# Fitting a nanobody to a Campylobacter BspA protein

How can a few loops satisfy oily side chains, exposed backbone and positive charges on a single surface? That is the problem posed by this site on a Campylobacter BspA family leucine-rich repeat surface protein.

Target sequence, possibly a single domain: MKKYLANTKEELKALVKDQSIYLGDIDTSKITDMSYLFLYSKRKDFSGIETWDVSNVETMEAMFARCYSFNQDISGWDVRNIKNMNSLFSGCYAFNQDISGWNTSSVENMA

Starting nanobody: QVQLVESGGGLVQAGGSLRLSCAASGSLRNILIMGWYRQAPGKERELVAAILSSGDEDYADSVKGRFTISRDNAKNTVYLQMNSLKPEDTAVYYCNFLDILSPGIFGRDEDYWGKGTPVTVSS

Structure prediction before any mutation:
């Protein structure tokens, strides 16, 4: 059972800003919008984020933009409902995970 | 090359208002975010307000209800209306644009920052 339930994007933003909170303790199952959530984040340790339930998320636009050291294995995320992934890893120069298994059939503006 | 030009800062009494503006010169392709950050002496730079290309707005908790971000897309200009100013709002305010140069999950982008405009709120 996770320690924190984020009911809104604002609550989720507050939880991830607090670097004393382990990301794996956050229940994200109610969140539909994760756009720019870690934009310009100075966080170096994203451990636990792989356990997030993102199955109801509809947008991750720029979620990790400008996270230069981001390289967490998120290949297990259920991304089937995401419609917008633009700039998801923009500026993630260290990112080297295999996301080829993601179901991106709902993405609308992949251009 | 893109340059951001801030204006509107200065000295104001507590309870007063200021309006910051920031205009981009040069060629921008697809602006994803326009934002305002601030840095007080001895503090880290922090987000004040941002507006996404979608129109969604994001505010720091400390400024909600007092500050309003807005934009004029035709002029590539972002504004920050700061009402009910407090001494705690004293900082250098920086504007920031994030421009998407190519689309896609791994799209190239470029961030631009202004040189900063000082705001001092006296008690």

Numbering runs sequentially along each chain, not by an antibody scheme. Swaps are always in the nanobody, whose binding loops are CDR1, CDR2 and CDR3. All structures and outcomes here are computed predictions, not laboratory measurements.

## Candidate 1

Q: In CDR3, what comes of changing glycine 104 to leucine and phenylalanine 106 to leucine?

A: The candidate is a much poorer predicted binder than the starting design, and no reliable pose emerges. Gly104 had made a backbone hydrogen bond with target Ser87, while Phe106 lay against target Phe89 and Phe95. Either added bulk or the lost ring could be responsible.

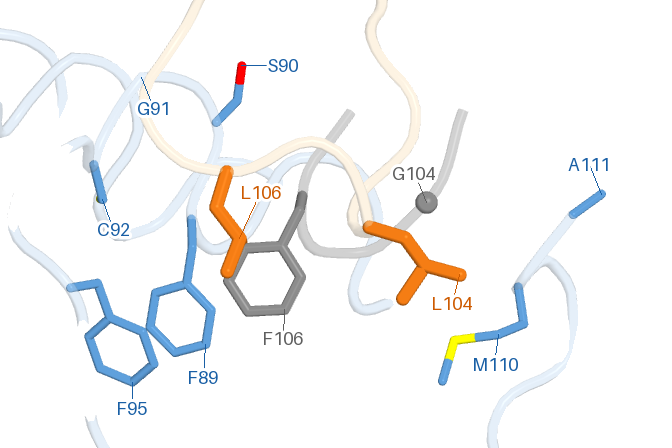
Leucines 104 and 106, laid onto the earlier pose near target Phe89, Phe95 and Met110, with old side chains gray, new ones orange and target residues blue. Here and below, any dashes link polar atoms that lie close in one sampled model; some don't hold up in repeat predictions, and the text doesn't count them.

## Candidate 2

Q: What about aspartate 58 to leucine in CDR2, with asparagine 96 to threonine in CDR3?

A: Predicted binding is essentially unchanged. Position 58 trades a salt bridge to target Lys13 for nonpolar contact with target Leu39, and position 96 moves its hydrogen bond from target Tyr40 to Arg66. Gains and losses may cancel.

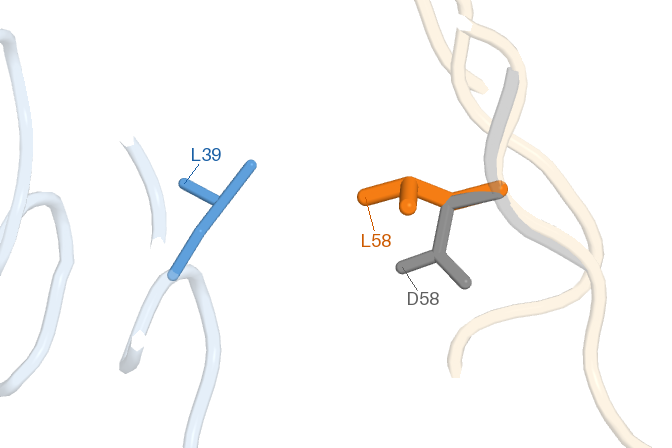
Aspartate 58 to leucine beside target Leu39, with the old binder laid onto the new pose.

## Candidate 3

Q: How do isoleucine 33 to tyrosine (CDR1), serine 53 to glycine (CDR2) and isoleucine 105 to proline (CDR3) fare?

A: They give a better predicted binder, which becomes the running best. Tyr33 keeps contact with target Leu39 and also reaches Tyr36, which Gly53 grazes. Pro105 stops packing against target Phe89 but retains Met85, Leu88 and Met110, plus the backbone bonds to Leu88 and Phe89. Broader aromatic contact or a stiffer loop may help, though no swap is isolated.

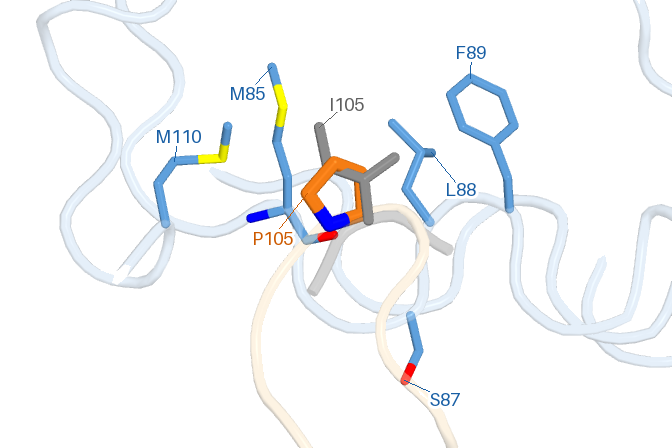
Isoleucine 105 to proline among target Met85, Leu88, Phe89 and Met110.

## Candidate 4

Q: What follows from leucine 32 to alanine (CDR1), aspartate 58 to valine and glycine 104 to leucine?

A: This is a far poorer predicted binder than the running best. Ala32 loses packing against target Tyr36 and Glu61, and Val58 cannot pair with target Lys13. Leu104 meets target Met110 but gives up backbone bonds to Asn86, Ser87 and Asn109, and the pose shifts. Position 104 may need glycine's smallness or flexibility.

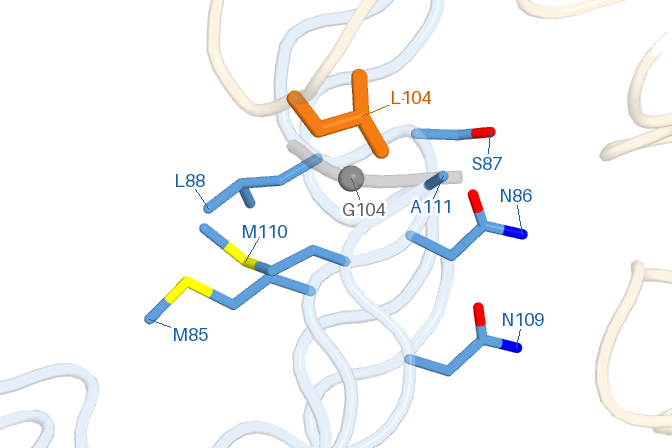
Glycine 104 to leucine near target Asn86, Ser87, Asn109 and Met110.

## Candidate 5

Q: Can CDR3 take leucine 98 to methionine, phenylalanine 106 to glutamine and glycine 107 to proline?

A: A much poorer predicted binder results, with no dependable pose. Leu98 and Gly107 had only brushed the target, whereas Phe106 rested on target Phe89, Phe95 and Ile99. Polar glutamine seems ill suited to that oily patch, and proline may distort the loop.

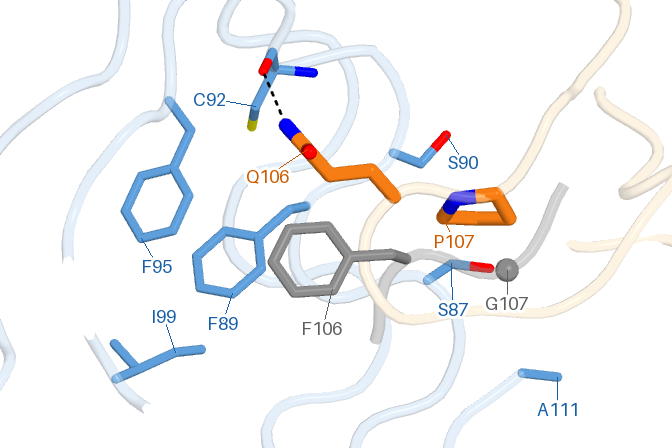
Phenylalanine 106 to glutamine and glycine 107 to proline near target Phe89, Ser90, Phe95 and Ile99.

## Candidate 6

Q: What happens with tyrosine 59 to leucine, beside CDR2, plus glutamate 110 to valine and aspartate 111 to arginine in CDR3?

A: The prediction stays about level. Nanobody positions 59 and 110 make little or no contact either way. Arg111 loses the salt bridge to target Arg66 but still packs against and hydrogen-bonds to Tyr40. New contacts, including nanobody Asp56 pairing with target Lys9, may compensate.

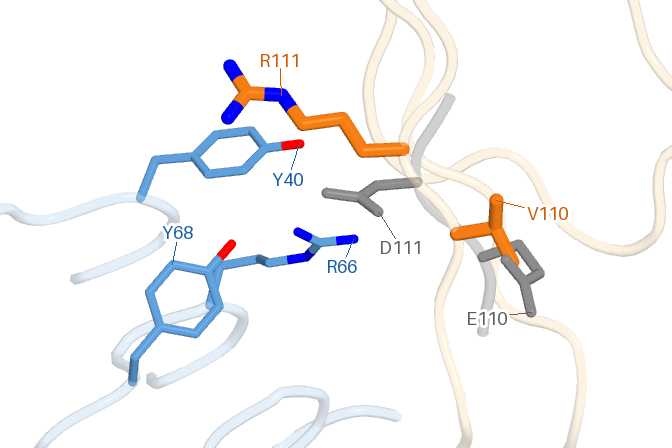
Aspartate 111 to arginine and glutamate 110 to valine near target Tyr40, Arg66 and Tyr68.

## Candidate 7

Q: What is the effect of serine 54 to aspartate in CDR2, with aspartate 111 to glutamate?

A: The pair makes a better predicted binder and is carried forward. Position 54, previously without a steady partner, now forms a salt bridge with target Lys9 and packs against Tyr36. Glu111 keeps aspartate's contacts with target Tyr40 and Arg66, and nanobody Leu98 settles against both. Added charge pairing or glutamate's longer reach could explain the gain.

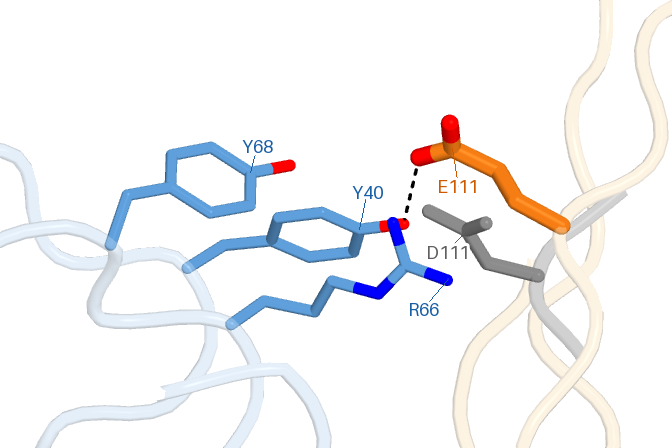
Aspartate 111 to glutamate beside target Tyr40, Arg66 and Tyr68.

## Candidate 8

Q: How does the design respond to glycine 53 to valine and glycine 107 to arginine?

A: It becomes a far poorer predicted binder. Val53 gains packing against target Tyr36, but Arg107 loses the backbone hydrogen bond to target Ser90, and nanobody Asp58 no longer pairs with target Lys17. One or both glycines may permit a bend that larger residues resist.

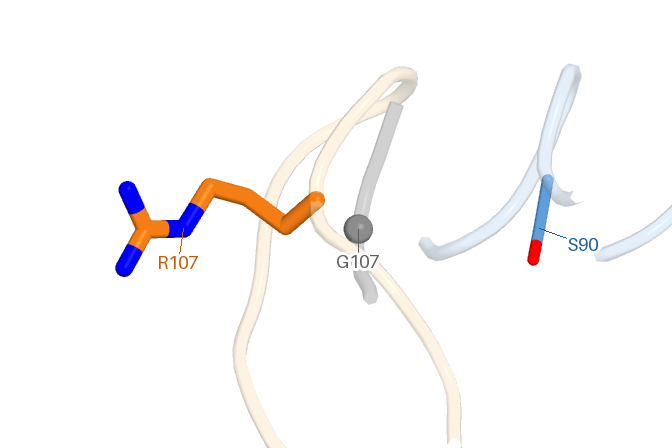
Glycine 107 to arginine beside target Ser90.

## Candidate 9

Q: Does proline 103 to tyrosine, in CDR3, make a difference?

A: Predicted binding barely moves. Pro103 packed against target Ala111, while the tyrosine only skims Asn86, Asn109 and Ala111. This position seems to contribute little.

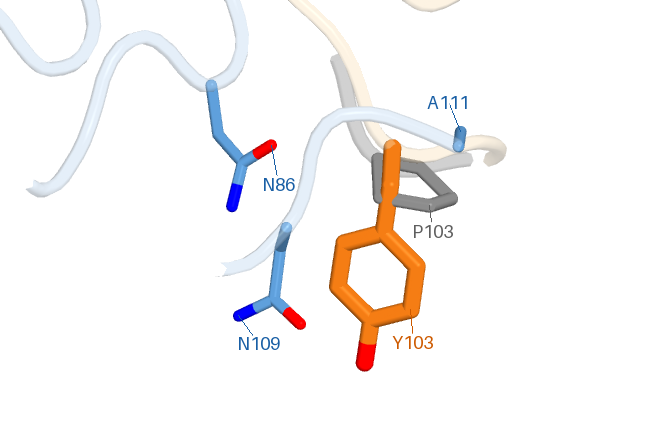
Proline 103 to tyrosine near target Asn86, Asn109 and Ala111.

## Candidate 10

Q: What does isoleucine 100 to alanine do in CDR3?

A: This single swap yields a better predicted binder, the new running best. Packing against target Ser87 fades, yet contacts appear elsewhere: nanobody Asn30 with target Glu61, Leu52 with target Leu39, and Asp54 with target Lys13. Nanobody Asn96 loses its bond to target Tyr40. Removing oily bulk beside a polar residue may let the other loops seat better.

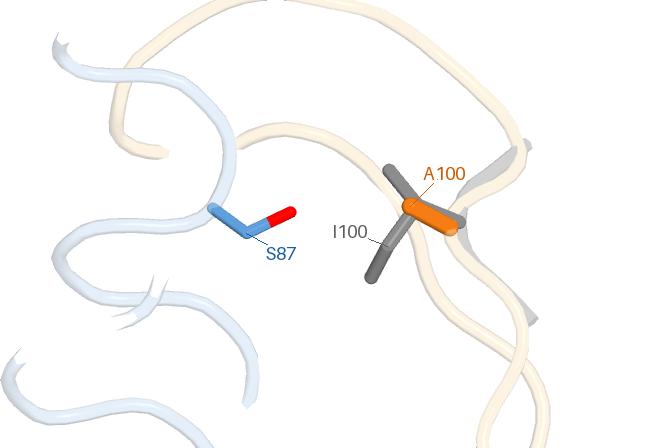
Isoleucine 100 to alanine beside target Ser87.

## Candidate 11

Q: Where do phenylalanine 106 to valine and aspartate 109 to glutamine, both in CDR3, lead?

A: They lead to a poorer predicted binder. Val106 loses target Phe95 and Ile99 and scarcely reaches Phe89, probably because it is too short. Neutral Gln109 reduces the salt bridge with target Arg66 to a hydrogen bond.

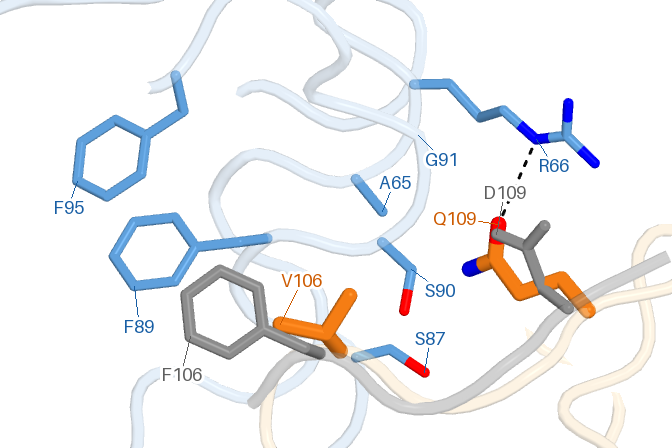
Phenylalanine 106 to valine and aspartate 109 to glutamine near target Arg66, Phe89, Ser90 and Phe95.

## Candidate 12

Q: What of leucine 32 to proline, proline 103 to alanine and phenylalanine 106 to tryptophan?

A: The combination is a much poorer predicted binder. Pro32 keeps target Tyr36 but loses Ala62, and Ala103 now packs against target Asn109. Trp106 holds target Phe89 and Phe95 but misses Ile99. The contacts gained with Ala100 also vanish. The larger ring may fit badly, or proline may bend CDR1.

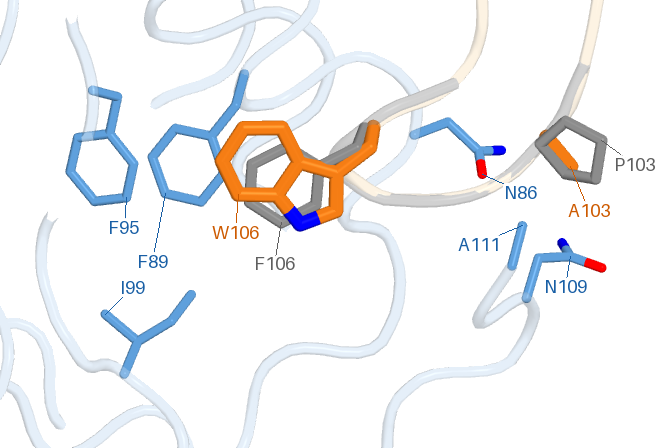
Phenylalanine 106 to tryptophan and proline 103 to alanine near target Phe89, Phe95, Ile99 and Asn109.

## Candidate 13

Q: How do leucine 32 to asparagine and proline 105 to alanine compare with the running best?

A: They make a poorer predicted binder. Asn32 replaces packing against target Tyr36 and Ala62 with a backbone hydrogen bond to Tyr36. Ala105 keeps its backbone bonds and packs against target Leu88 and Phe89, but loses Met85 and Met110. Reduced nonpolar contact is a plausible cause.

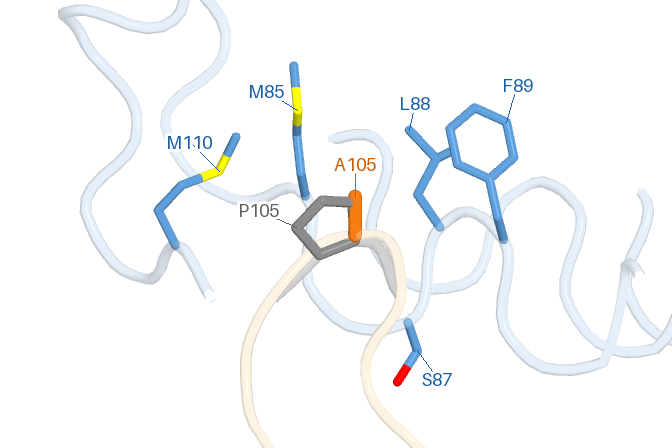
Proline 105 to alanine among target Met85, Leu88, Phe89 and Met110.

## Candidate 14

Q: What if the only swap is aspartate 54 to serine?

A: Predicted binding is much the same, so Asp54 stays. Serine keeps the contact with target Tyr36 but loses the salt bridges to Lys9 and Lys13. Nanobody Asp56 picks up Lys9, suggesting that neighboring acids can cover for each other and that Asp54 alone may not explain candidate 7.

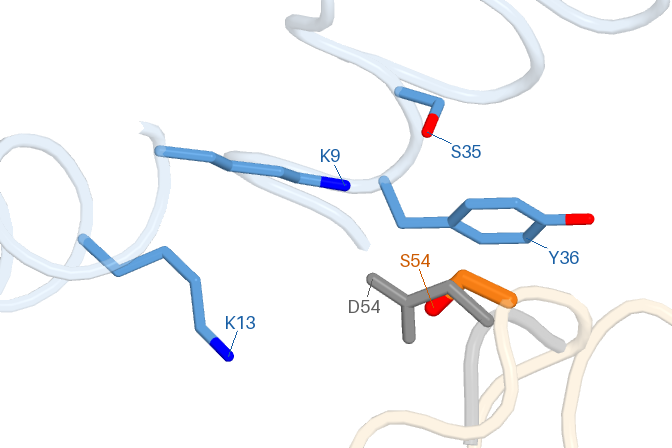
Aspartate 54 to serine near target Lys9, Lys13 and Tyr36.

## Candidate 15

Q: What results from tyrosine 33 to histidine, leucine 98 to tyrosine and proline 105 to glutamate?

A: A far poorer predicted binder results, and its placement is uncertain. Tyr33 had packed against target Leu39 and Tyr40, Leu98 against target Tyr40 and Arg66, and Pro105 against target Met85, Leu88 and Met110. A charge in that last, oily patch is a likely liability, though any of the swaps could contribute.

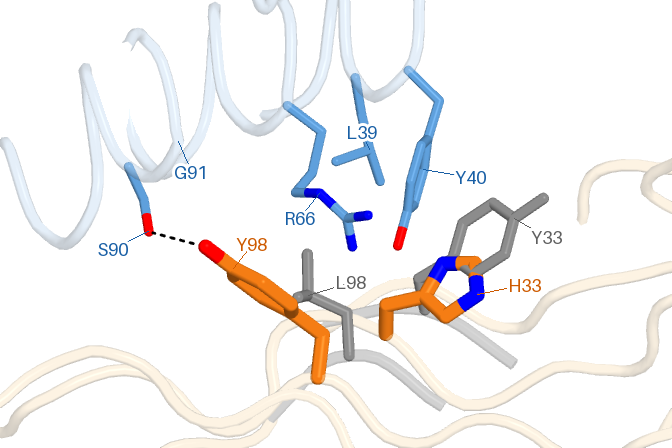
Tyrosine 33 to histidine and leucine 98 to tyrosine near target Leu39, Tyr40 and Arg66.

## Candidate 16

Q: What happens with proline 105 to serine and glutamate 111 to aspartate?

A: The candidate is a much poorer predicted binder. Ser105 loses both its packing and its backbone bonds to target Leu88 and Phe89, while Asp111 only grazes target Tyr40 and Arg66. Aspartate made those contacts well in earlier designs, so serine loosening the loop is the likelier cause.

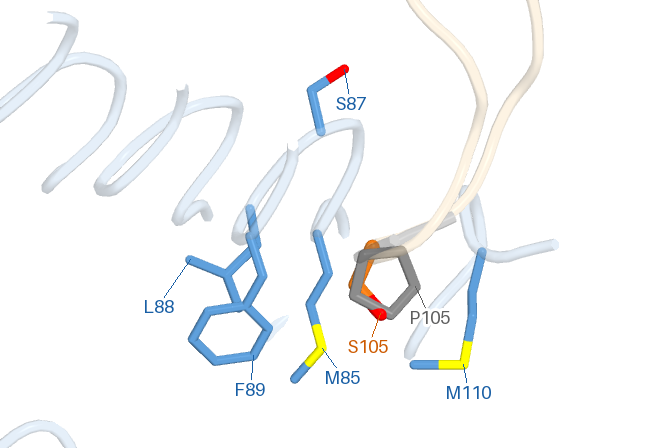
Proline 105 to serine near target Met85, Leu88, Phe89 and Met110.

## What this target wants

Candidate 10 is the overall best, a far better predicted binder than the start, with a confidently modelled interface. It carries Tyr33, Gly53, Asp54, Ala100, Pro105 and Glu111.

Final sequence: QVQLVESGGGLVQAGGSLRLSCAASGSLRNILYMGWYRQAPGKERELVAAILGDGDEDYADSVKGRFTISRDNAKNTVYLQMNSLKPEDTAVYYCNFLDALSPGPFGRDEEYWGKGTPVTVSS

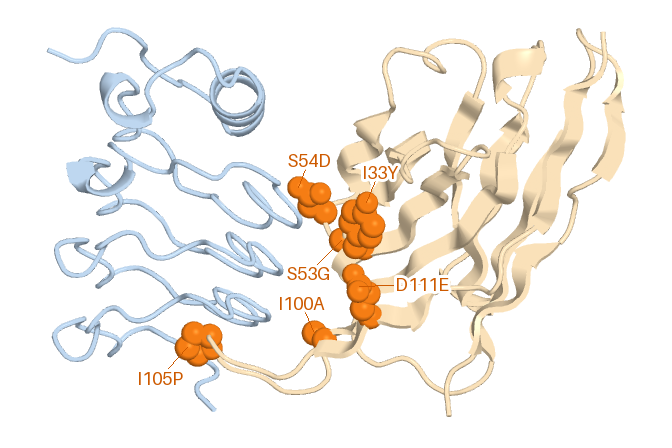
The final complex, with the target pale blue, the nanobody pale orange and side chains that differ from the start as orange spheres.

The predictions favor a CDR3 whose Gly104, Pro105 and Gly107 make backbone hydrogen bonds along target Asn86 to Ser90. Compact, nonpolar Pro105 covers target Met85, Leu88 and Met110, while the ring of Phe106 meets target Phe89, Phe95 and Ile99. A small side chain is preferred at nanobody position 100.

Around this core, they favor nanobody Leu32, Tyr33 and Leu98 against the target's Tyr36, Leu39 and Tyr40 surface. Nanobody Asp109 and Glu111 pair with target Arg66, and the CDR2 acids with target Lys9 and Lys13, although individual salt bridges appear replaceable.

They argue against bulk at nanobody positions 104 and 107, polar residues at 105, and replacing Leu32 or Phe106. Each of these was tried only alongside other swaps, so the warnings remain inferences.